# Fitting a minibinder to a Jujuvirus helix-turn-helix protein

How do you cover an oily patch of protein without stranding the charges around it? The target here is a helix-turn-helix DNA binding domain protein from an unclassified Jujuvirus. Its site is mostly helical, rich in leucine, valine and alanine, and bordered by acidic and basic side chains that are costly to pull away from water.

The target sequence: MTDEVPDLCANLKDSLRSTRRAVPEAQDDDLRLREWATSLADPHFCLSVPEEAKRVIRALLAALDRVEADRDEWASVGGEHDIARRAAEAEHDGALSTIQQVRDLHAPVEALNVRYNRRQKVCAACGTDDGNWQLWPCPTVRLLPDAATQHEGS

The starting 92-residue minibinder: DDDDDDDDDKKRERKLLKKFLKIFIELMQKVLKEQEGKPVLEAVKPLQKIFESIVKGDDDDEEFDKELKKQFKELEKEAKKQIKEKKKRRRR

Predicted starting complex, target first:
Amino acid sequence: MTDEVPDLCANLKDSLRSTRRAVPEAQDDDLRLREWATSLADPHFCLSVPEEAKRVIRALLAALDRVEADRDEWASVGGEHDIARRAAEAEHDGALSTIQQVRDLHAPVEALNVRYNRRQKVCAACGTDDGNWQLWPCPTVRLLPDAATQHEGS
Amino acid sequence: DDDDDDDDDKKRERKLLKKFLKIFIELMQKVLKEQEGKPVLEAVKPLQKIFESIVKGDDDDEEFDKELKKQFKELEKEAKKQIKEKKKRRRR
Repeated sequence: MTDEVPDLCANLKDSLRSTRRAVPEAQDDDLRLREWATSLADPHFCLSVPEEAKRVIRALLAALDRVEADRDEWASVGGEHDIARRAAEAEHDGALSTIQQVRDLHAPVEALNVRYNRRQKVCAACGTDDGNWQLWPCPTVRLLPDAATQHEGS
Repeated sequence: DDDDDDDDDKKRERKLLKKFLKIFIELMQKVLKEQEGKPVLEAVKPLQKIFESIVKGDDDDEEFDKELKKQFKELEKEAKKQIKEKKKRRRR
């Protein structure tokens, strides 16, 4: 009991003096928990601490390292997923805009069919200058998906 | 001031040992906060044994010894709880 305490304290005195010079006047006397635990677990430091205690401290530090590495990996995966999601959304919005531009180009306009004295809806883009009109909806418009986007825009 | 007197050296050494003990307890609490109960459970018994051996020679600090035992018991209890909960989830 009493015989072992002096040997431990000699090693601890040396450690304290060395630590104090390495960390001058930290504002808050924050123990650098990982640094001190690493020093205590060193097999050549503070020989009075049993090797079983040092092994246990190393296991606790390893557990913290693993958790931190897992957390960093998950943060990286989440960031990559968010970038991919935003890219897919931008591509989808671009496709919808292109579809709407095609609909606008091929919009229905009314034209008078003088032979039958009737108004007919014809495609604004399909047709020739000589009056060969394409009835609306034209083949192009018939290929386009759902008018729900058109409904919102009108 | 000359702090190399034998009685003053023993007081400083005991204060240092209490500081090391606080470091170990804080480390175990931090590991438990990260839900890693198994390393803590394996650590509690060896560390408690070592520090009880050191503190036993100091009759002047019974309150510290009582608080130490309380803290190790709480650490052990929480570590066992976390291991039990982890075991249930991994069996699936």

Every structure and binding outcome here is computed, and none has been measured. Each candidate adds mutations to the incumbent, the best design so far, and is compared with it.

## Around the target's loop and the first binder helix

Modeling suggests that with Lys49Arg and Ile54Lys, the binder gains affinity. Both sit on its second helix. Lys49 had no steady partner, whereas Arg49 forms a salt bridge with target Glu52. Ile54 only grazed target Leu8, while Lys54 rests against Pro50 in the target's loop. Either change could be responsible, and the pair becomes part of the incumbent.

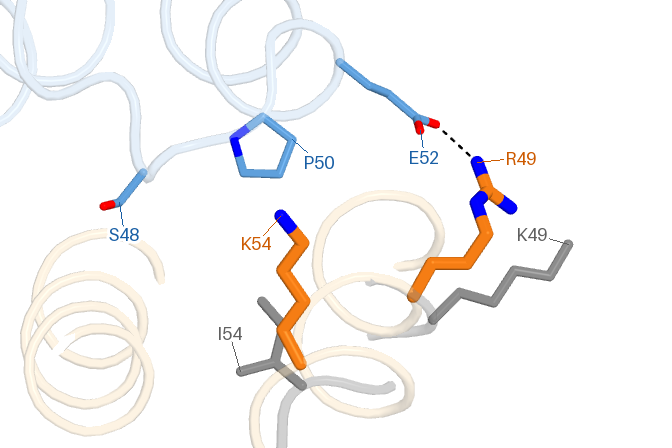
Ile54Lys and Lys49Arg near target Ser48, Pro50 and Glu52, with old side chains gray, new ones orange and target residues blue. The close-ups each come from a single predicted structure, whose polar contacts are dashed; the text counts only contacts that most of the models share.

The Met28His, Glu34Asp mutant should bind far less avidly than the incumbent. On the first helix, Met28 lay against target Leu60, and Glu34 touched target Val67 while pairing with Arg71. The mutant has no reliable predicted pose. Histidine may be too polar or rigid for a leucine surface, and aspartate has less reach and favors helices less than glutamate.

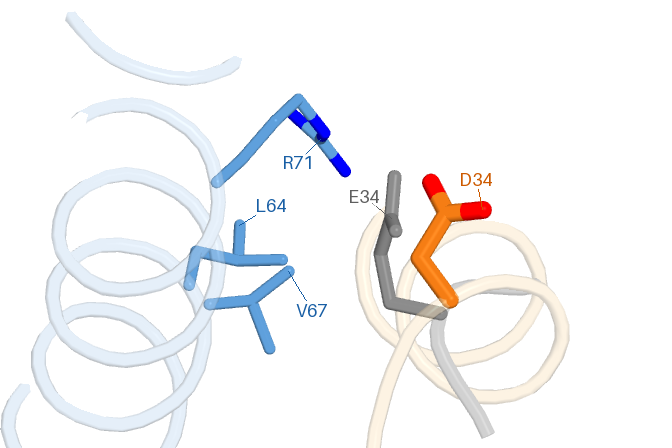
Glu34Asp beside target Leu64, Val67 and Arg71.

Following Phe20Glu and Glu26Ala, the complex is predicted to be more stable. Phe20 contacted target Cys9, Leu40, Cys46 and Val49. Glu20 keeps the Leu40 contact and adds a hydrogen bond to target Ser48, so a polar tip may suit this spot beside the loop. Ala26 touches target Leu33 as Glu26 did, but without a charge. Both mutations carry forward, their separate effects unknown.

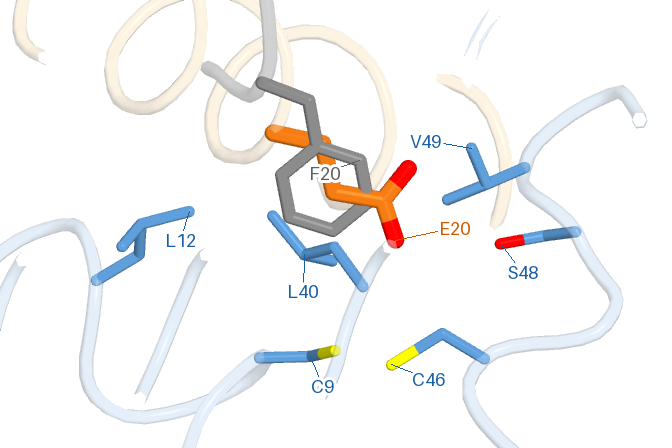
Phe20Glu among target Cys9, Leu12, Leu40, Cys46, Ser48 and Val49.

## Target Leu33, Leu64 and Val56

For the Lys30Leu, Pro46Lys variant, we'd expect stronger binding than the incumbent's. Leu30 gives up lysine's salt bridge to target Asp30 but still lies against target Leu33 and Leu64, natural partners for a hydrocarbon. Lys46 keeps proline's contact with target Val56, drops the one with Glu52, and may steady the second helix.

Elsewhere, binder Lys33 takes over the bridge to Asp30 and binder Phe51 meets target Pro50 and Ala53, while binder Glu20 and Phe24 leave target Leu40. This variant is the new incumbent.

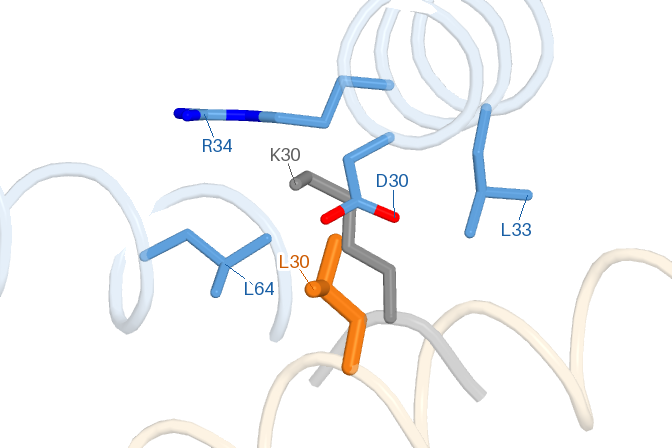
Lys30Leu with target Asp30, Leu33, Arg34 and Leu64.

With Leu30Asn and Glu36Ile, modeling suggests a large loss of affinity. No dependable pose emerges. Asparagine puts a short, polar group where Leu30 met target Leu33 and Leu64, a plausible mismatch. Isoleucine also removes a charge from the binder's loop, where Glu36 touched target Val67, so the blame may be shared.

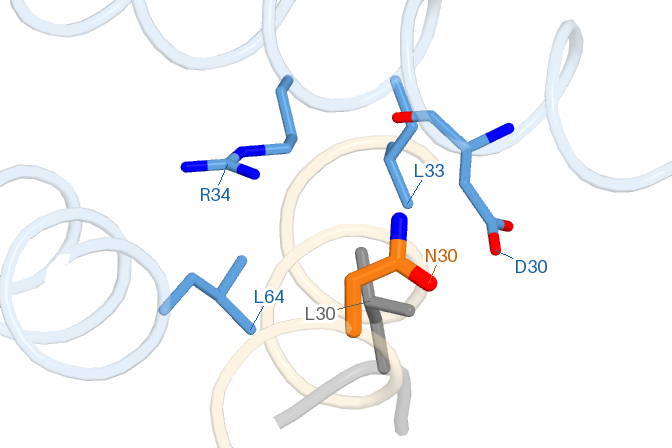
Leu30Asn with target Asp30, Leu33, Arg34 and Leu64.

The Ala43Pro, Lys46Trp mutant should bind much less avidly than the incumbent. Ala43 sat against target Leu60 and Lys46 against Val56, but the mutant cannot be placed with confidence. Proline lacks the backbone hydrogen that a helix normally uses, and tryptophan adds a large, stiff ring. Either could upset this face of the second helix.

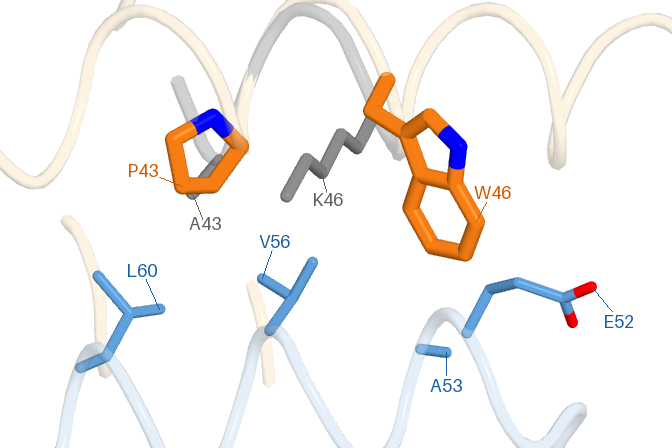
Lys46Trp and Ala43Pro facing target Glu52, Ala53, Val56 and Leu60.

Following Pro39Val and Leu47Arg, the modeled complex is far less stable. Pro39 touched target Ala63, and Leu47 covered target Ala53 and Val56. With no trustworthy pose, the cause is a matter of inference. Arginine is the likelier suspect, since it brings a charge onto a nonpolar patch.

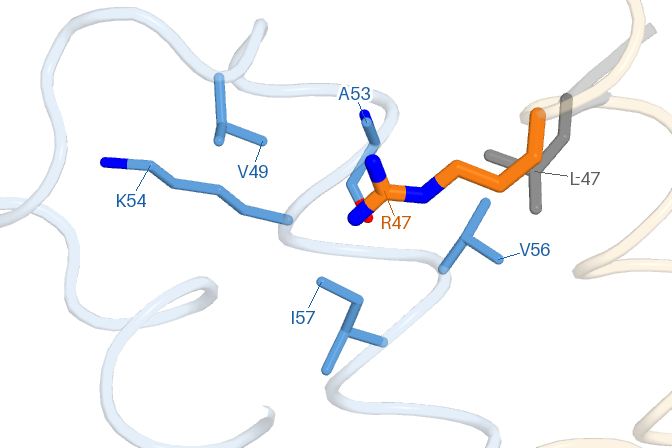
Leu47Arg near target Val49, Ala53, Lys54, Val56 and Ile57.

## The charged borders and target Leu60

For the Glu34Ala, Arg49Lys variant, we'd expect binding on par with the incumbent's. Ala34 still touches target Val67 but cannot pair with Arg71, and Lys49 has no lasting contact with target Glu52. These salt bridges therefore look dispensable, perhaps because water competes for exposed charges. That also cautions against crediting Arg49 for the first gain. The incumbent stays.

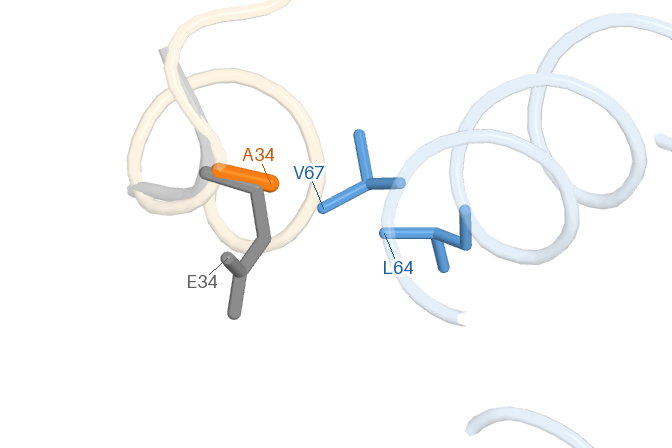
Glu34Ala beside target Leu64 and Val67.

Modeling suggests that Leu27Gly with Ile50Thr costs the binder a great deal of affinity. Leu27 reached target Ala37, Ile57 and Leu60 in the middle of the site, and Ile50 covered target Pro50, Glu52 and Ala53. The pose is now uncertain. Glycine would leave a hole and loosen the helix, while threonine would trade hydrocarbon for a hydroxyl.

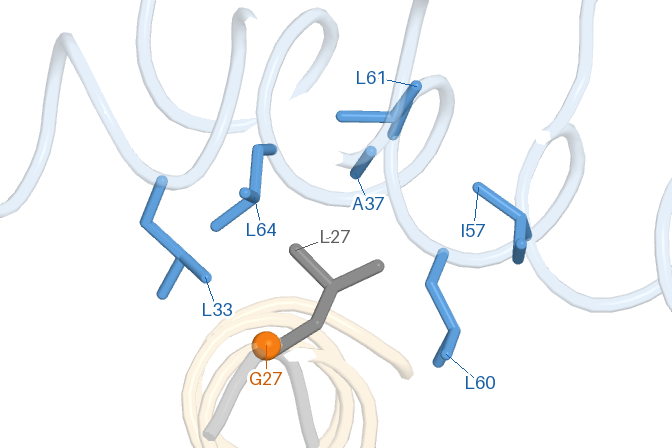
Leu27Gly among target Leu33, Ala37, Ile57, Leu60, Leu61 and Leu64.

The Glu36Trp, Lys54Glu mutant should bind far less avidly than the incumbent. Trp36 actually extends glutamate's contact with target Val67 to Ala63 and Arg66. At the other end, Lys54 brushed target Ser48 and Pro50, Glu54 finds no steady partner, and binder Ile50 loses Pro50. Repulsion from target Glu52 is conceivable, but the contacts do not fully explain so large a drop.

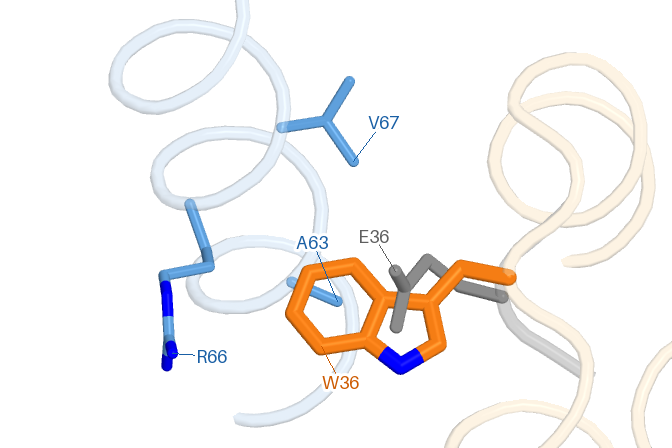
Glu36Trp against target Ala63, Arg66 and Val67.

Following Leu30Met and Glu34Gln, the complex is predicted to be about as stable as before. Met30 preserves leucine's contacts and also reaches target Arg34, and Gln34 keeps target Val67 without the bridge to Arg71. Binder Phe24 regains target Leu40, while binder Lys33 loses its bridge to Asp30. Methionine seems a fair substitute for leucine here, but neither mutation is kept.

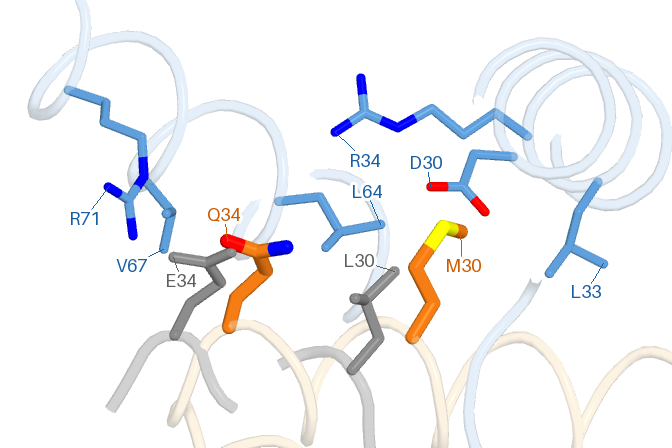
Leu30Met and Glu34Gln with target Asp30, Leu33, Arg34, Leu64, Val67 and Arg71.

For the Leu30Ala, Ala43Lys variant, we'd expect much weaker binding than the incumbent's. The prediction settles on no convincing pose. Alanine is probably too short to span target Leu33 and Leu64, as the carbon chains of lysine, leucine and methionine all do. Lys43, meanwhile, puts a long, charged side chain where a methyl group met target Leu60.

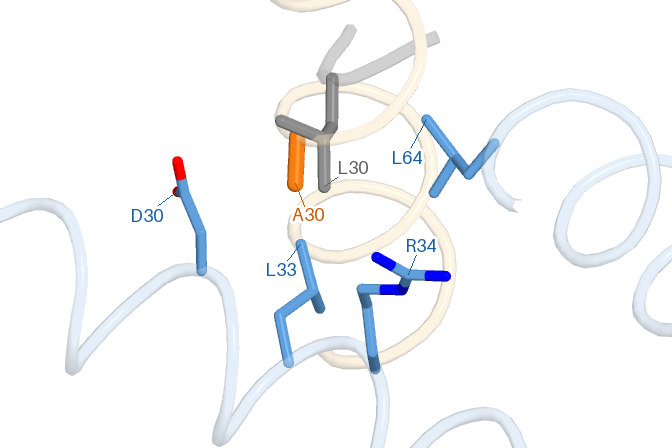
Leu30Ala with target Asp30, Leu33, Arg34 and Leu64.

With Met28Phe and Lys46Tyr, modeling suggests a steep fall in affinity. Rings replace the flexible chains that lay on target Leu60 and Val56, and the pose can no longer be trusted. Given the earlier His28 and Trp46 candidates, rigid bulk may fit poorly at these positions, though none of the rings is tested alone.

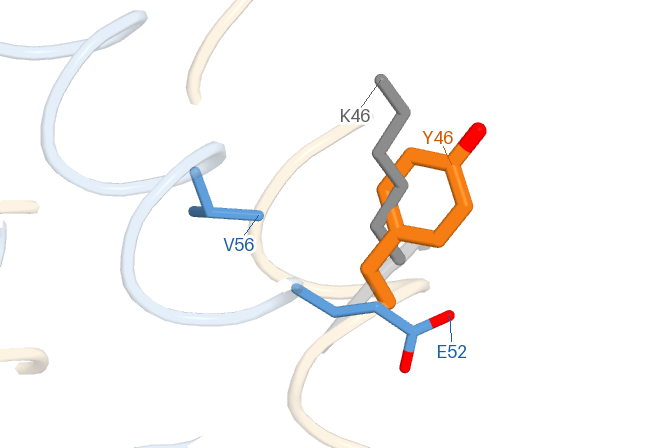
Lys46Tyr beside target Glu52 and Val56.

## From target Leu40 to Ala59

The Ile23Leu, Glu34Arg mutant should bind less avidly than the incumbent. Leu23 contacts target Trp36 where isoleucine contacted Leu40. Arg34 exchanges the bridge to target Arg71 for one to Asp30 and lies along Leu64 and Val67. Binder Glu20 also loses target Val49, and binder Phe51 loses Pro50. The altered packing near the loop may outweigh the new charge pair.

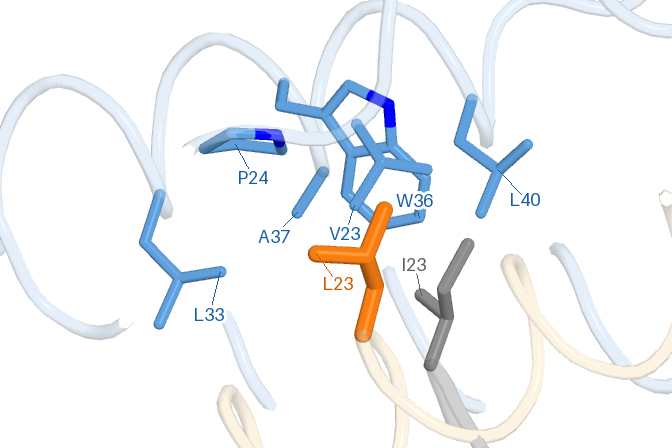
Ile23Leu among target Val23, Pro24, Leu33, Trp36, Ala37 and Leu40.

Following Pro39Leu and Arg92Gln, the complex should be about equally stable. Leu39 reaches target Ala59 and Leu60 instead of proline's Ala63, while the binder's last residue has no steady target contact in either form. Binder Lys19, Ile23 and Phe24 pick up target Leu16, Ala37 and Leu40, respectively, but binder Met28, Lys33 and Glu36 lose Leu60, Asp30 and Val67. The changes may cancel, and the incumbent stands.

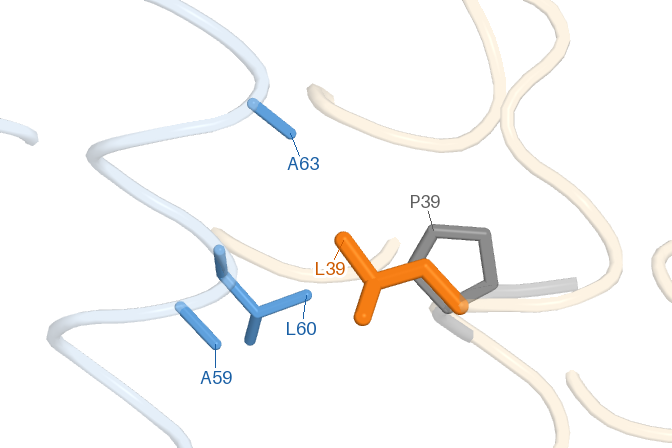
Pro39Leu near target Ala59, Leu60 and Ala63.

For the Phe24Met, Pro39Leu variant, we'd expect binding stronger than the incumbent's. Met24 keeps phenylalanine's contact with target Ile57 and swaps Ala53 for Val49, while Leu39 again meets target Ala59 and Leu60. Binder Glu20, Ile23 and Leu27 gain target Leu40, Ala37 and Leu61, respectively, as binder Lys33 and Glu36 lose Asp30 and Val67.

Since Pro39Leu made little difference alongside Arg92Gln, Met24 is the likelier source of the gain, alone or in concert with Leu39. Its flexible chain may let the first helix seat more snugly. Both mutations join the incumbent.

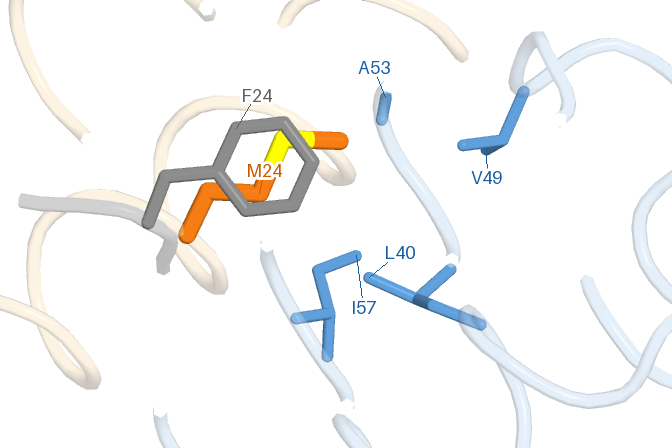
Phe24Met among target Leu40, Val49, Ala53 and Ile57.

Modeling suggests that with Met28Leu and Ala43Ser, the binder retains its affinity. Both new side chains touch target Leu60, just as the old ones did. Leucine remains aliphatic and serine remains small, which probably preserves the fit. The incumbent is unchanged.

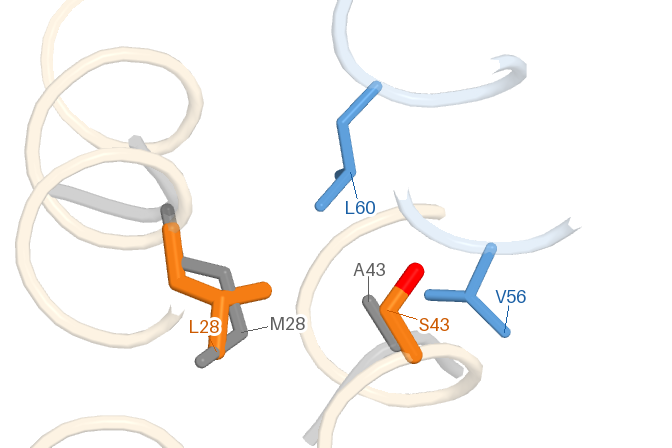
Ala43Ser and Met28Leu facing target Val56 and Leu60.

## The whole interface

The best design overall carries Phe20Glu, Phe24Met, Glu26Ala, Lys30Leu, Pro39Leu, Pro46Lys, Lys49Arg and Ile54Lys. It is predicted to bind far better than the starting design, with a confidently modeled interface.

Its sequence: DDDDDDDDDKKRERKLLKKELKIMIALMQLVLKEQEGKLVLEAVKKLQRIFESKVKGDDDDEEFDKELKKQFKELEKEAKKQIKEKKKRRRR

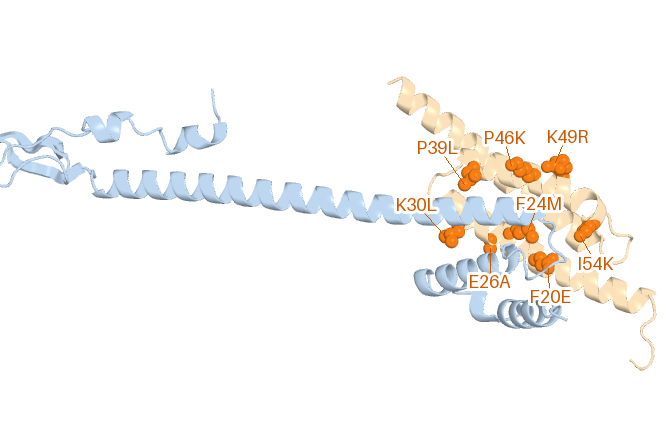
The final complex, with the target pale blue, the binder pale orange and side chains that differ from the start as orange spheres.

The predictions favor an aliphatic core spread over both binder helices. On the first, Ile23, Met24, Leu27 and Val31 cover the target from Ala37 and Leu40 across to Ile57, Leu60 and Leu64. Position 28 takes methionine or leucine, and position 30 suits either one against target Leu33 and Leu64. On the second helix, Leu47, Ile50 and Phe51 cover the patch formed by target Pro50, Ala53 and Val56. Position 43 appears to need a small side chain against target Leu60, while position 39 accepts proline or leucine.

Polar groups fit at the margins, with binder Glu20 hydrogen bonding to target Ser48 and lysines at binder positions 46 and 54. The salt bridges from binder positions 34 and 49 seem optional.

Because mutations come in pairs, the warnings are provisional. The predictions argue against rings at binder positions 28 and 46, short side chains at 27 and 30, proline or lysine at 43, a charge at 47, and threonine at 50. They also discourage a bulky hydrophobic residue at 36 and an acid at 54. What they favor most is close, well-shaped nonpolar packing, with charges left where water can reach them.